The target is the ATP-dependent Clp protease adapter protein ClpS from Aphanothecaceae.

Target sequence: MTTEVIEKRSTSSATVRKPAPRYRVLLHNDDFNSMEYVVQTLMQTVAGMTQPQAVDIMMEAHTNGTALVITCALEHAEFYCETLKNHGLTSSIEPDE

Starting nanobody, numbered sequentially along the chain: QVQLVESGGGLVQAGGSLRLSCAASGFTFEISAVWWYRQAPGKEREWVAAILGLVDSTWYADSVKGRFTISRDNAKNTVYLQMNSLKPEDTAVYYCNVEVLTSRRRSRHYWGQGTQVTVSA

Folding the sequences together gives this model.
């Protein structure tokens, strides 16, 4: 058995596992939603997000214009982005590179 | 109606200390966040320190960490900026900015007129 044959079989049948494409969910600064509301919305929207994490994200968006909320699979990223927008926040997604 | 009065600025030699105050009056809403900004001649206004009422936590720009301390006295509606180990680069007009909630999720920001801090070599 040659290395080339084993790799081909592994690649074609047993080991083909596509990594899920990853997307970054971004929060953009706004000057009309209160900082407390932004923090609460992040915690309610993103599972497992703690208050310190949400505060850091909010502060980064406020001071730098944009902050990374989470990196995840496209379907979750679309859900998070739509949910944040439905709560009146400014959000977008982009591919993780 | 809403008034913010900064005070405590002045001339100080490098290595010295000053304490700035920002006294808020004329409103019935709770202050939810307070910021200190500064603007040096010929530069853009920059963020220096913040305190959020929600978490009672403080944040500082890298240029002032370990030298400046923000604090508040809710009974007096006053926020302080203790500035230690001052450098000539800290020379600027310092402004306070307060976030006041207008509803559950909306806010308004108010600015003071500023107080001059001058640090001589």

All structures and outcomes described here are computed predictions, and none has been verified by measurement.

The first variant, A50W, puts the largest side chain in place of the binder's Ala50, a CDR2 residue that only grazes target Met59. The substitution is predicted to be damaging and is set aside. No reliable bound arrangement emerges, possibly because an indole ring needs more room than this site offers.

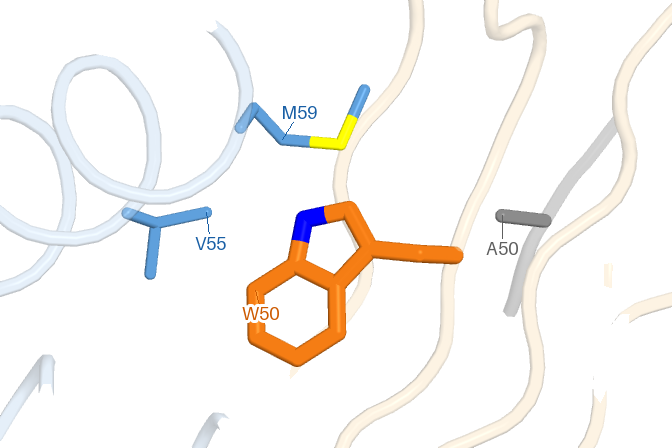
A50W is shown with the old side chain in gray, the new one in orange, and target Val55 and Met59 in blue. Only one of the repeated predictions is pictured each time, with dashes for its possible hydrogen bonds; the discussion ignores those that don't recur across predictions.

A50P replaces the same alanine, at the edge of target Met59, with proline. Predicted binding is weaker, so alanine stays. The complex is too uncertain to inspect, but proline is compact, and its restricted backbone and missing amide hydrogen are likelier causes than bulk.

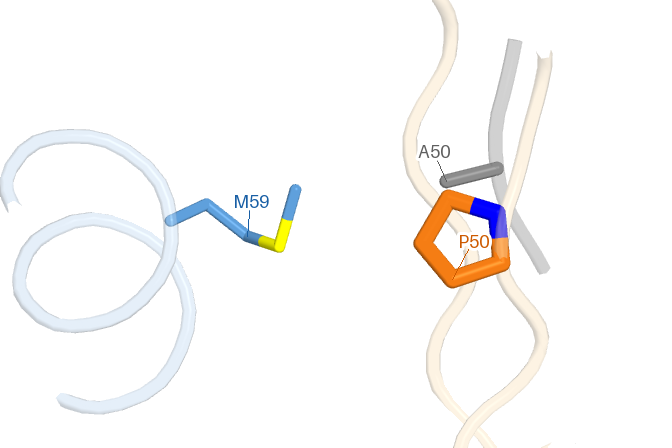
A50P is shown beside target Met59.

In CDR3, R104K exchanges one positive side chain for another where Arg104 brushes target Ser34. The substitution is predicted to be tolerated, with no clear gain, and is not kept. Lys104 makes a backbone hydrogen bond to target Ser34, and binder Arg105 gains hydrogen bonds to target Asn33 and Ser34. Extra hydrogen bonds need not help, perhaps because they replace bonds to water.

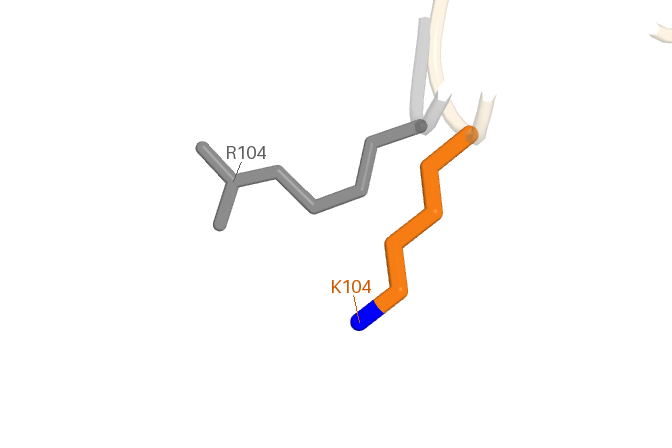
The close-up shows R104K in the binder.

R105Q removes the charge from the next residue. Arg105 pairs its backbone with that of target Ser34, rests against target Tyr37, and hydrogen bonds to the backbone of target His87. Predicted affinity increases, and this variant becomes the working design. Gln105 preserves the Ser34 and Tyr37 contacts while trading the His87 bond for one to target Asn33. Its shorter side chain, which can both donate and accept hydrogen bonds, may better secure the loop that its backbone already holds.

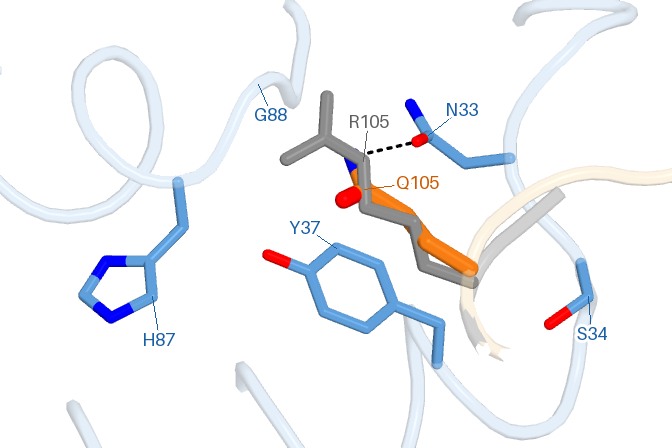
R105Q is shown among target Asn33, Ser34, Tyr37, His87 and Gly88.

The next variant combines A33L in CDR1 with R106N in CDR3. Ala33 makes slight contact with target Met35, while Arg106 lies against target Phe32. The pair is predicted to be severely damaging and is discarded. With no dependable model of the complex, crowding by the leucine and poorer coverage of Phe32 are both plausible, and the two cannot be separated.

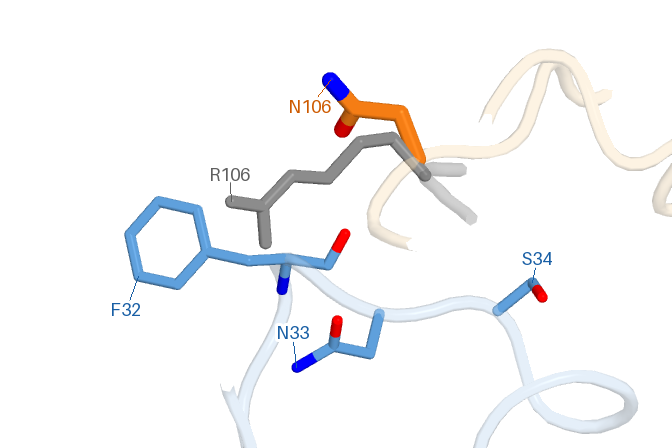
R106N is shown with target Phe32, Asn33 and Ser34.

A33V alters only the alanine bordering target Met35. This variant is predicted to bind more weakly, leaving the working design as it is. Its placement on the target is uncertain, but the result suggests little room for a branched side chain, which would also fit the preceding leucine variant.

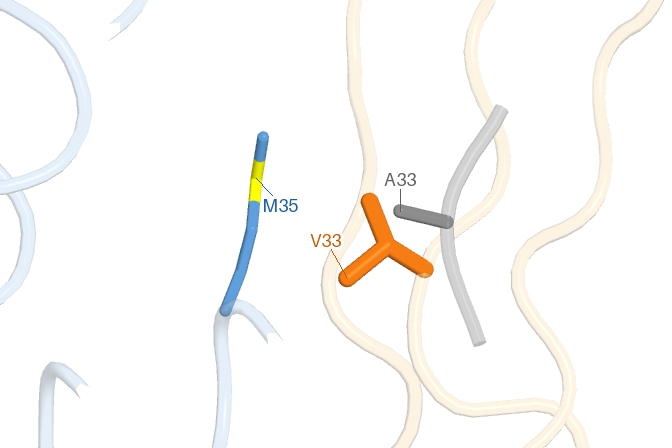
A33V is shown next to target Met35.

E99V replaces a CDR3 glutamate that sits against target Ser34 and Met35 and hydrogen bonds to the Met35 backbone. Predicted affinity decreases sharply, and Glu99 is retained. The variant has no well-defined binding position. Backbone amides near the start of a helix, where Met35 lies, often lack partners; a carboxylate can supply one, whereas valine cannot, which may explain the loss.

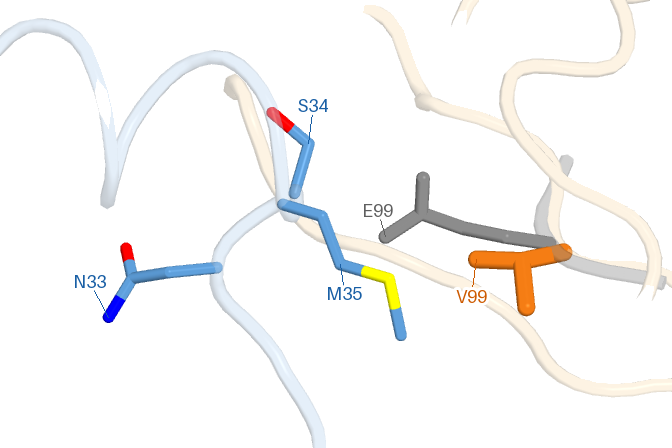
E99V is laid onto the working design's pose, with target Asn33, Ser34 and Met35.

L101T and Q105N together shorten two CDR3 side chains. Leu101 lightly touches target Ser34 and Glu36, and Gln105 engages target Asn33, Ser34 and Tyr37. Predicted binding is weaker, and neither substitution is kept. The new contacts cannot be read reliably. Asparagine may fall short of glutamine's partners, but the threonine could equally be responsible.

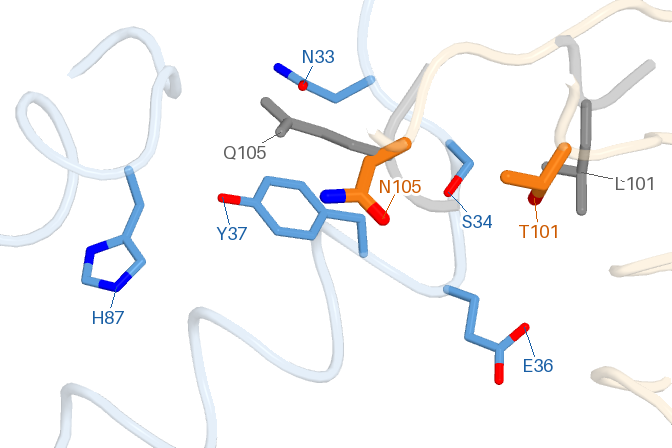
Q105N and L101T are shown with target Asn33, Ser34, Glu36, Tyr37 and His87.

In CDR2, L54F introduces an aromatic ring where Leu54 meets target Glu36 and Val39. The variant is predicted to bind much more tightly and becomes the working design. Phe54 keeps both contacts and also reaches target Met35. The broader ring probably covers this helical surface more fully, and methionine's flexible, sulfur-containing side chain is a good partner for an aromatic face.

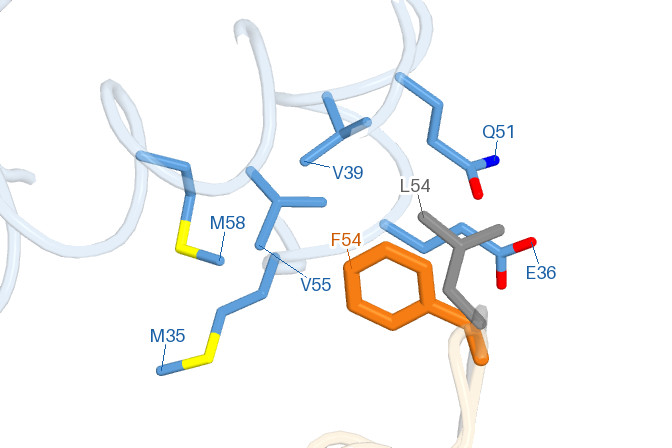
L54F is shown with target Met35, Glu36, Val39, Gln51, Val55 and Met58.

H109I changes a CDR3 histidine that has only glancing contact with target Met35 and His62. Predicted binding is far weaker, so histidine remains. The binder shifts on the target: Ile109 now meets target Ala73, and binder Val55 loses its contact with target Gln51. His109 may help set the loop's shape or the binder's orientation despite touching so little.

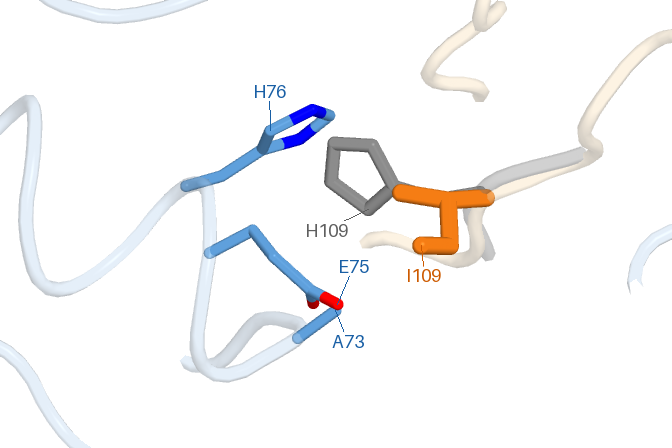
H109I is shown near target Ala73, Glu75 and His76, with the old binder laid onto the new pose.

R106Y places tyrosine where the working design's Arg106 leans on target Phe32. The substitution is predicted to be advantageous and is carried forward. Tyr106 lies against the same phenylalanine, so the identity of the partner does not explain the gain. One aromatic ring may simply fit against another better than a flexible, charged chain does.

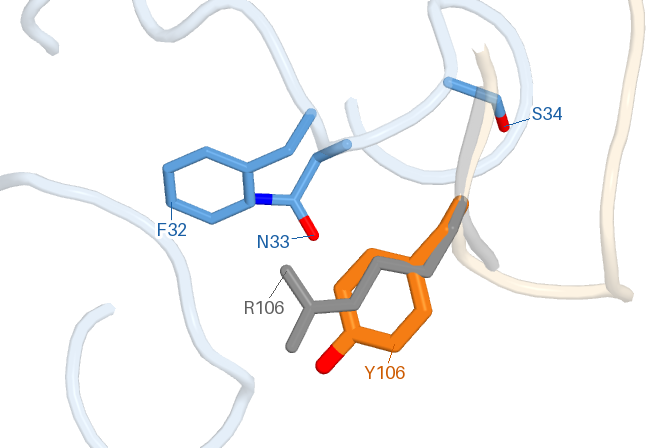
R106Y is shown alongside target Phe32, Asn33 and Ser34.

F54K puts lysine in place of the ring that covers target Met35, Glu36 and Val39. A large decrease in predicted affinity follows, and Phe54 stays. No trustworthy complex is obtained. Although lysine could in principle pair with Glu36, the lost nonpolar packing and the cost of burying a charge probably outweigh any attraction.

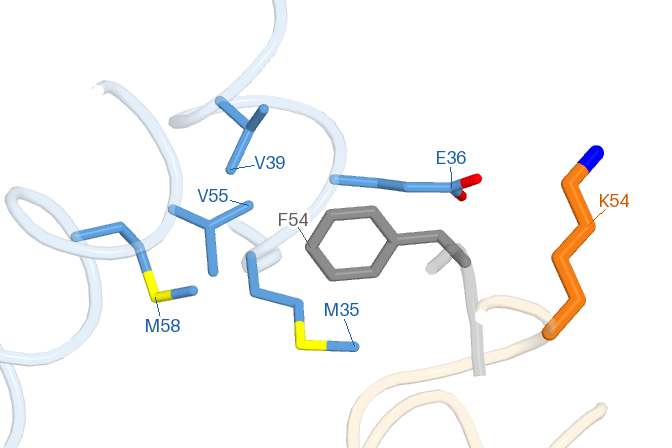
F54K is shown with target Met35, Glu36, Val39, Val55 and Met58.

Another variant joins A33S with T58L. Ala33 just reaches target Met35, and Thr58 in CDR2 has no persistent target contact. Predicted binding is stronger, and both substitutions enter the working design. Ser33 still only grazes Met35 and Leu58 makes no lasting contact, but binder Val55 now meets target Val55, and binder Trp59 meets target Asp56. A small adjustment of CDR2 may be responsible, though neither substitution can be credited alone.

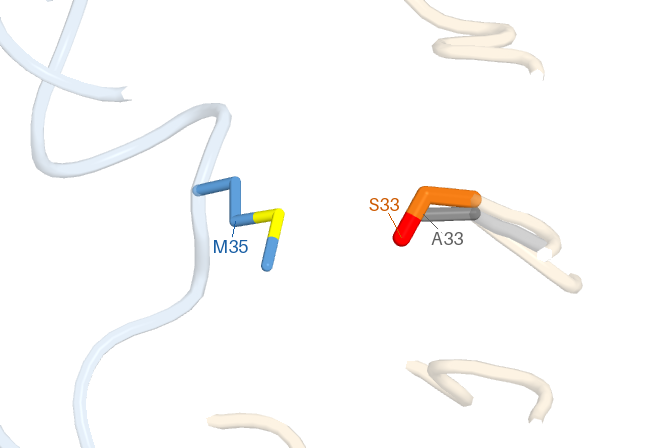
A33S is shown beside target Met35.

F29N and R104P are tested together. Phe29 in CDR1 has no regular partner on the target, while Arg104 skims target Ser34 and Tyr37. Predicted affinity is essentially unchanged, and the pair is not adopted. Asn29 likewise finds no partner and Pro104 keeps the same faint contacts, suggesting that both positions are peripheral.

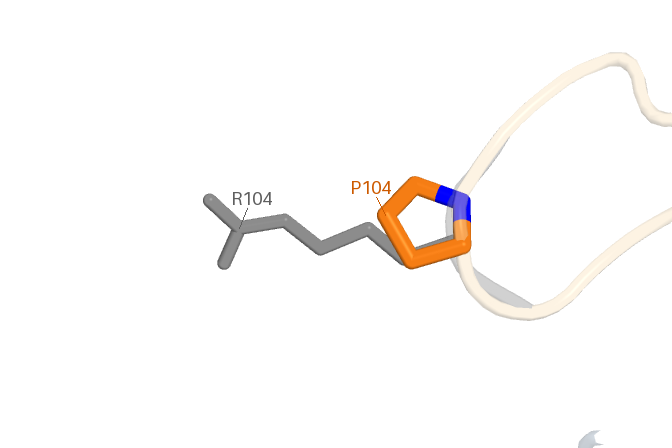
The close-up shows R104P from the variant that also carries F29N.

R104P on its own replaces the arginine at the fringe of target Ser34 and Tyr37. It is predicted to be tolerated, but without a gain the working design keeps arginine. Proline touches the same residues just as lightly, so the positive charge here seems dispensable.

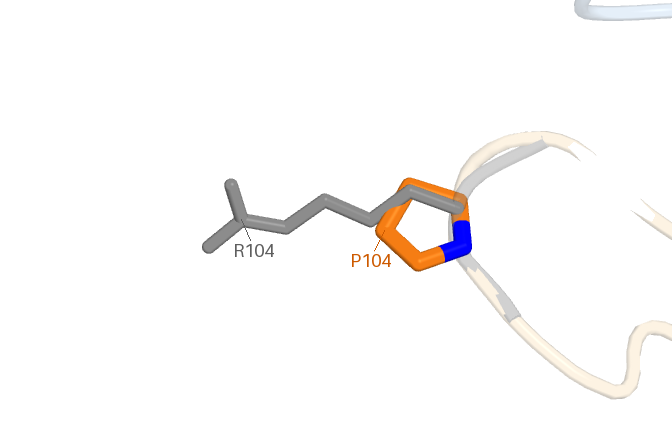
R104P is shown as a single substitution.

S107D adds a negative charge to CDR3, where Ser107 forms a backbone-to-backbone hydrogen bond with target Phe32 and nestles against target Ser34. The variant is predicted to bind more weakly and is dropped. Asp107 still contacts Ser34, but the bond to Phe32 is gone. The larger, charged side chain may keep the two backbones from lining up.

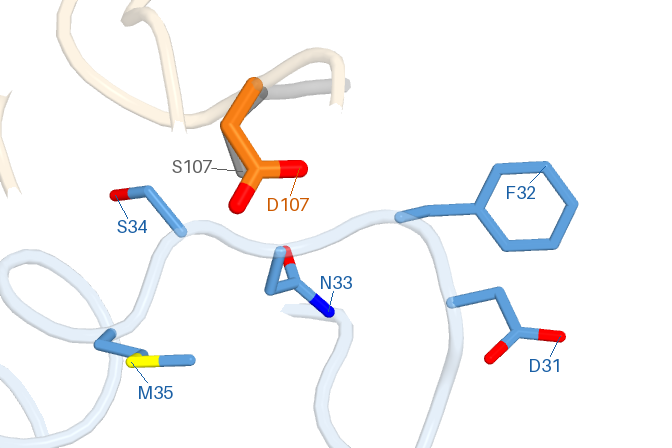
S107D is shown with target Asp31, Phe32, Asn33, Ser34 and Met35.

T102L makes CDR3 more hydrophobic at Thr102, which has no consistent contact with the target. Predicted binding stays about the same, and threonine is retained. Leu102 does not engage the target either, while a contact between binder Tyr106 and target Asn33 disappears. Added nonpolar surface presumably offers little without something to pack against.

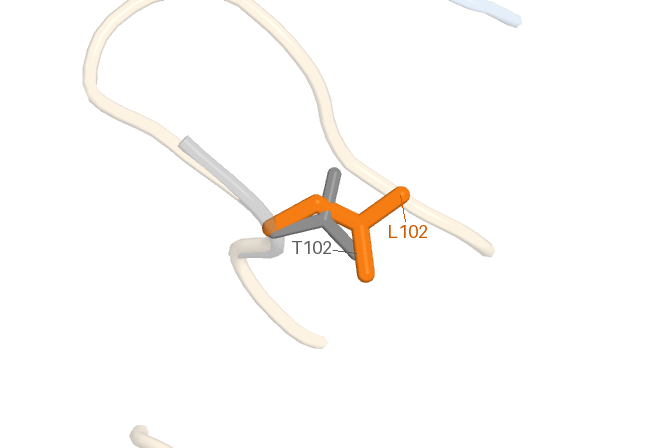
The close-up shows T102L in the binder.

F54Y adds a hydroxyl to the ring resting on target Met35, Glu36 and Val39. This substitution is predicted to be damaging and is not kept. Tyr54 holds Glu36 and Val39 and reaches target Gln40, but loses Met35. Accommodating the hydroxyl probably draws the ring away from the methionine, a contact that leucine also lacks.

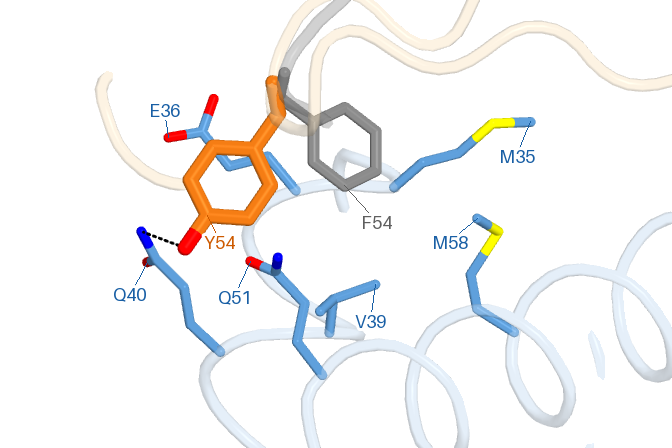
F54Y is shown among target Met35, Glu36, Val39, Gln40, Gln51 and Met58.

E30P and R104P place prolines in CDR1 and CDR3. Glu30 has no stable target contact, and Arg104 brushes target Ser34 and Tyr37. The variant is predicted to bind about as tightly as the working design, which stays in place. Pro30 remains unengaged and Pro104 keeps the light contacts, so any stiffening of these loops appears to bring no net benefit.

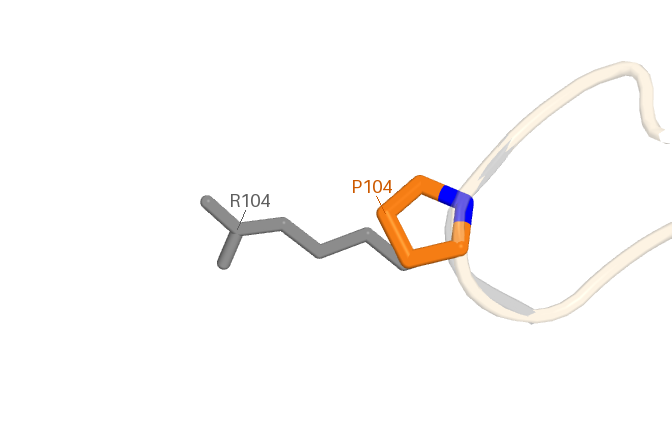
The close-up shows R104P from the variant that also carries E30P.

The best design overall carries A33S, L54F, T58L, R105Q and R106Y. It is predicted to bind much more tightly than the starting nanobody, and its interface is modelled with confidence.

Final sequence: QVQLVESGGGLVQAGGSLRLSCAASGFTFEISSVWWYRQAPGKEREWVAAILGFVDSLWYADSVKGRFTISRDNAKNTVYLQMNSLKPEDTAVYYCNVEVLTSRQYSRHYWGQGTQVTVSA

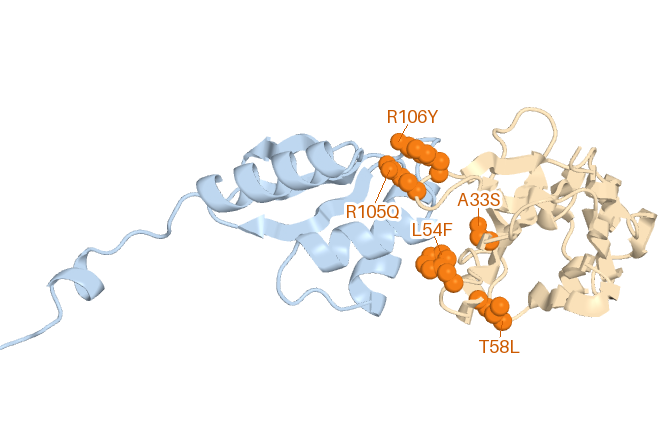
The final complex is shown with the target in pale blue, the binder in pale orange, and the side chains that differ from the start as orange spheres.

The predictions favor a binder that combines nonpolar packing on the target's helices with hydrogen bonds along the adjoining loop. On the helices, phenylalanine is the best residue tested at binder position 54, covering target Met35, Glu36 and Val39; leucine, tyrosine and lysine all fare worse. Binder Trp35, Trp47, Leu52 and Trp59 gather around target Met59, binder Val55 meets target Gln51 and Val55, and binder Tyr37 hydrogen bonds to target His62. These residues are never varied, so their importance is inferred from contacts alone.

Along target Phe32 to Met35, the predictions favor a CDR3 with glutamate at 99 to bond to the Met35 backbone, glutamine at 105 to reach Asn33, and tyrosine at 106 against Phe32. A small, neutral serine at 107 preserves the backbone pairing. Binder position 33 appears to need a small side chain, with serine favored in combination with Leu58.

The predictions argue against tryptophan or proline at binder position 50, branched side chains at 33, valine at 99, aspartate at 107 and isoleucine at 109. The substitutions tested at 29, 30, 102 and 104 make little difference. Slight contact does not by itself mark a position as free to change: Ala50 and His109 hardly meet the target, yet the replacements tried at both weaken predicted binding.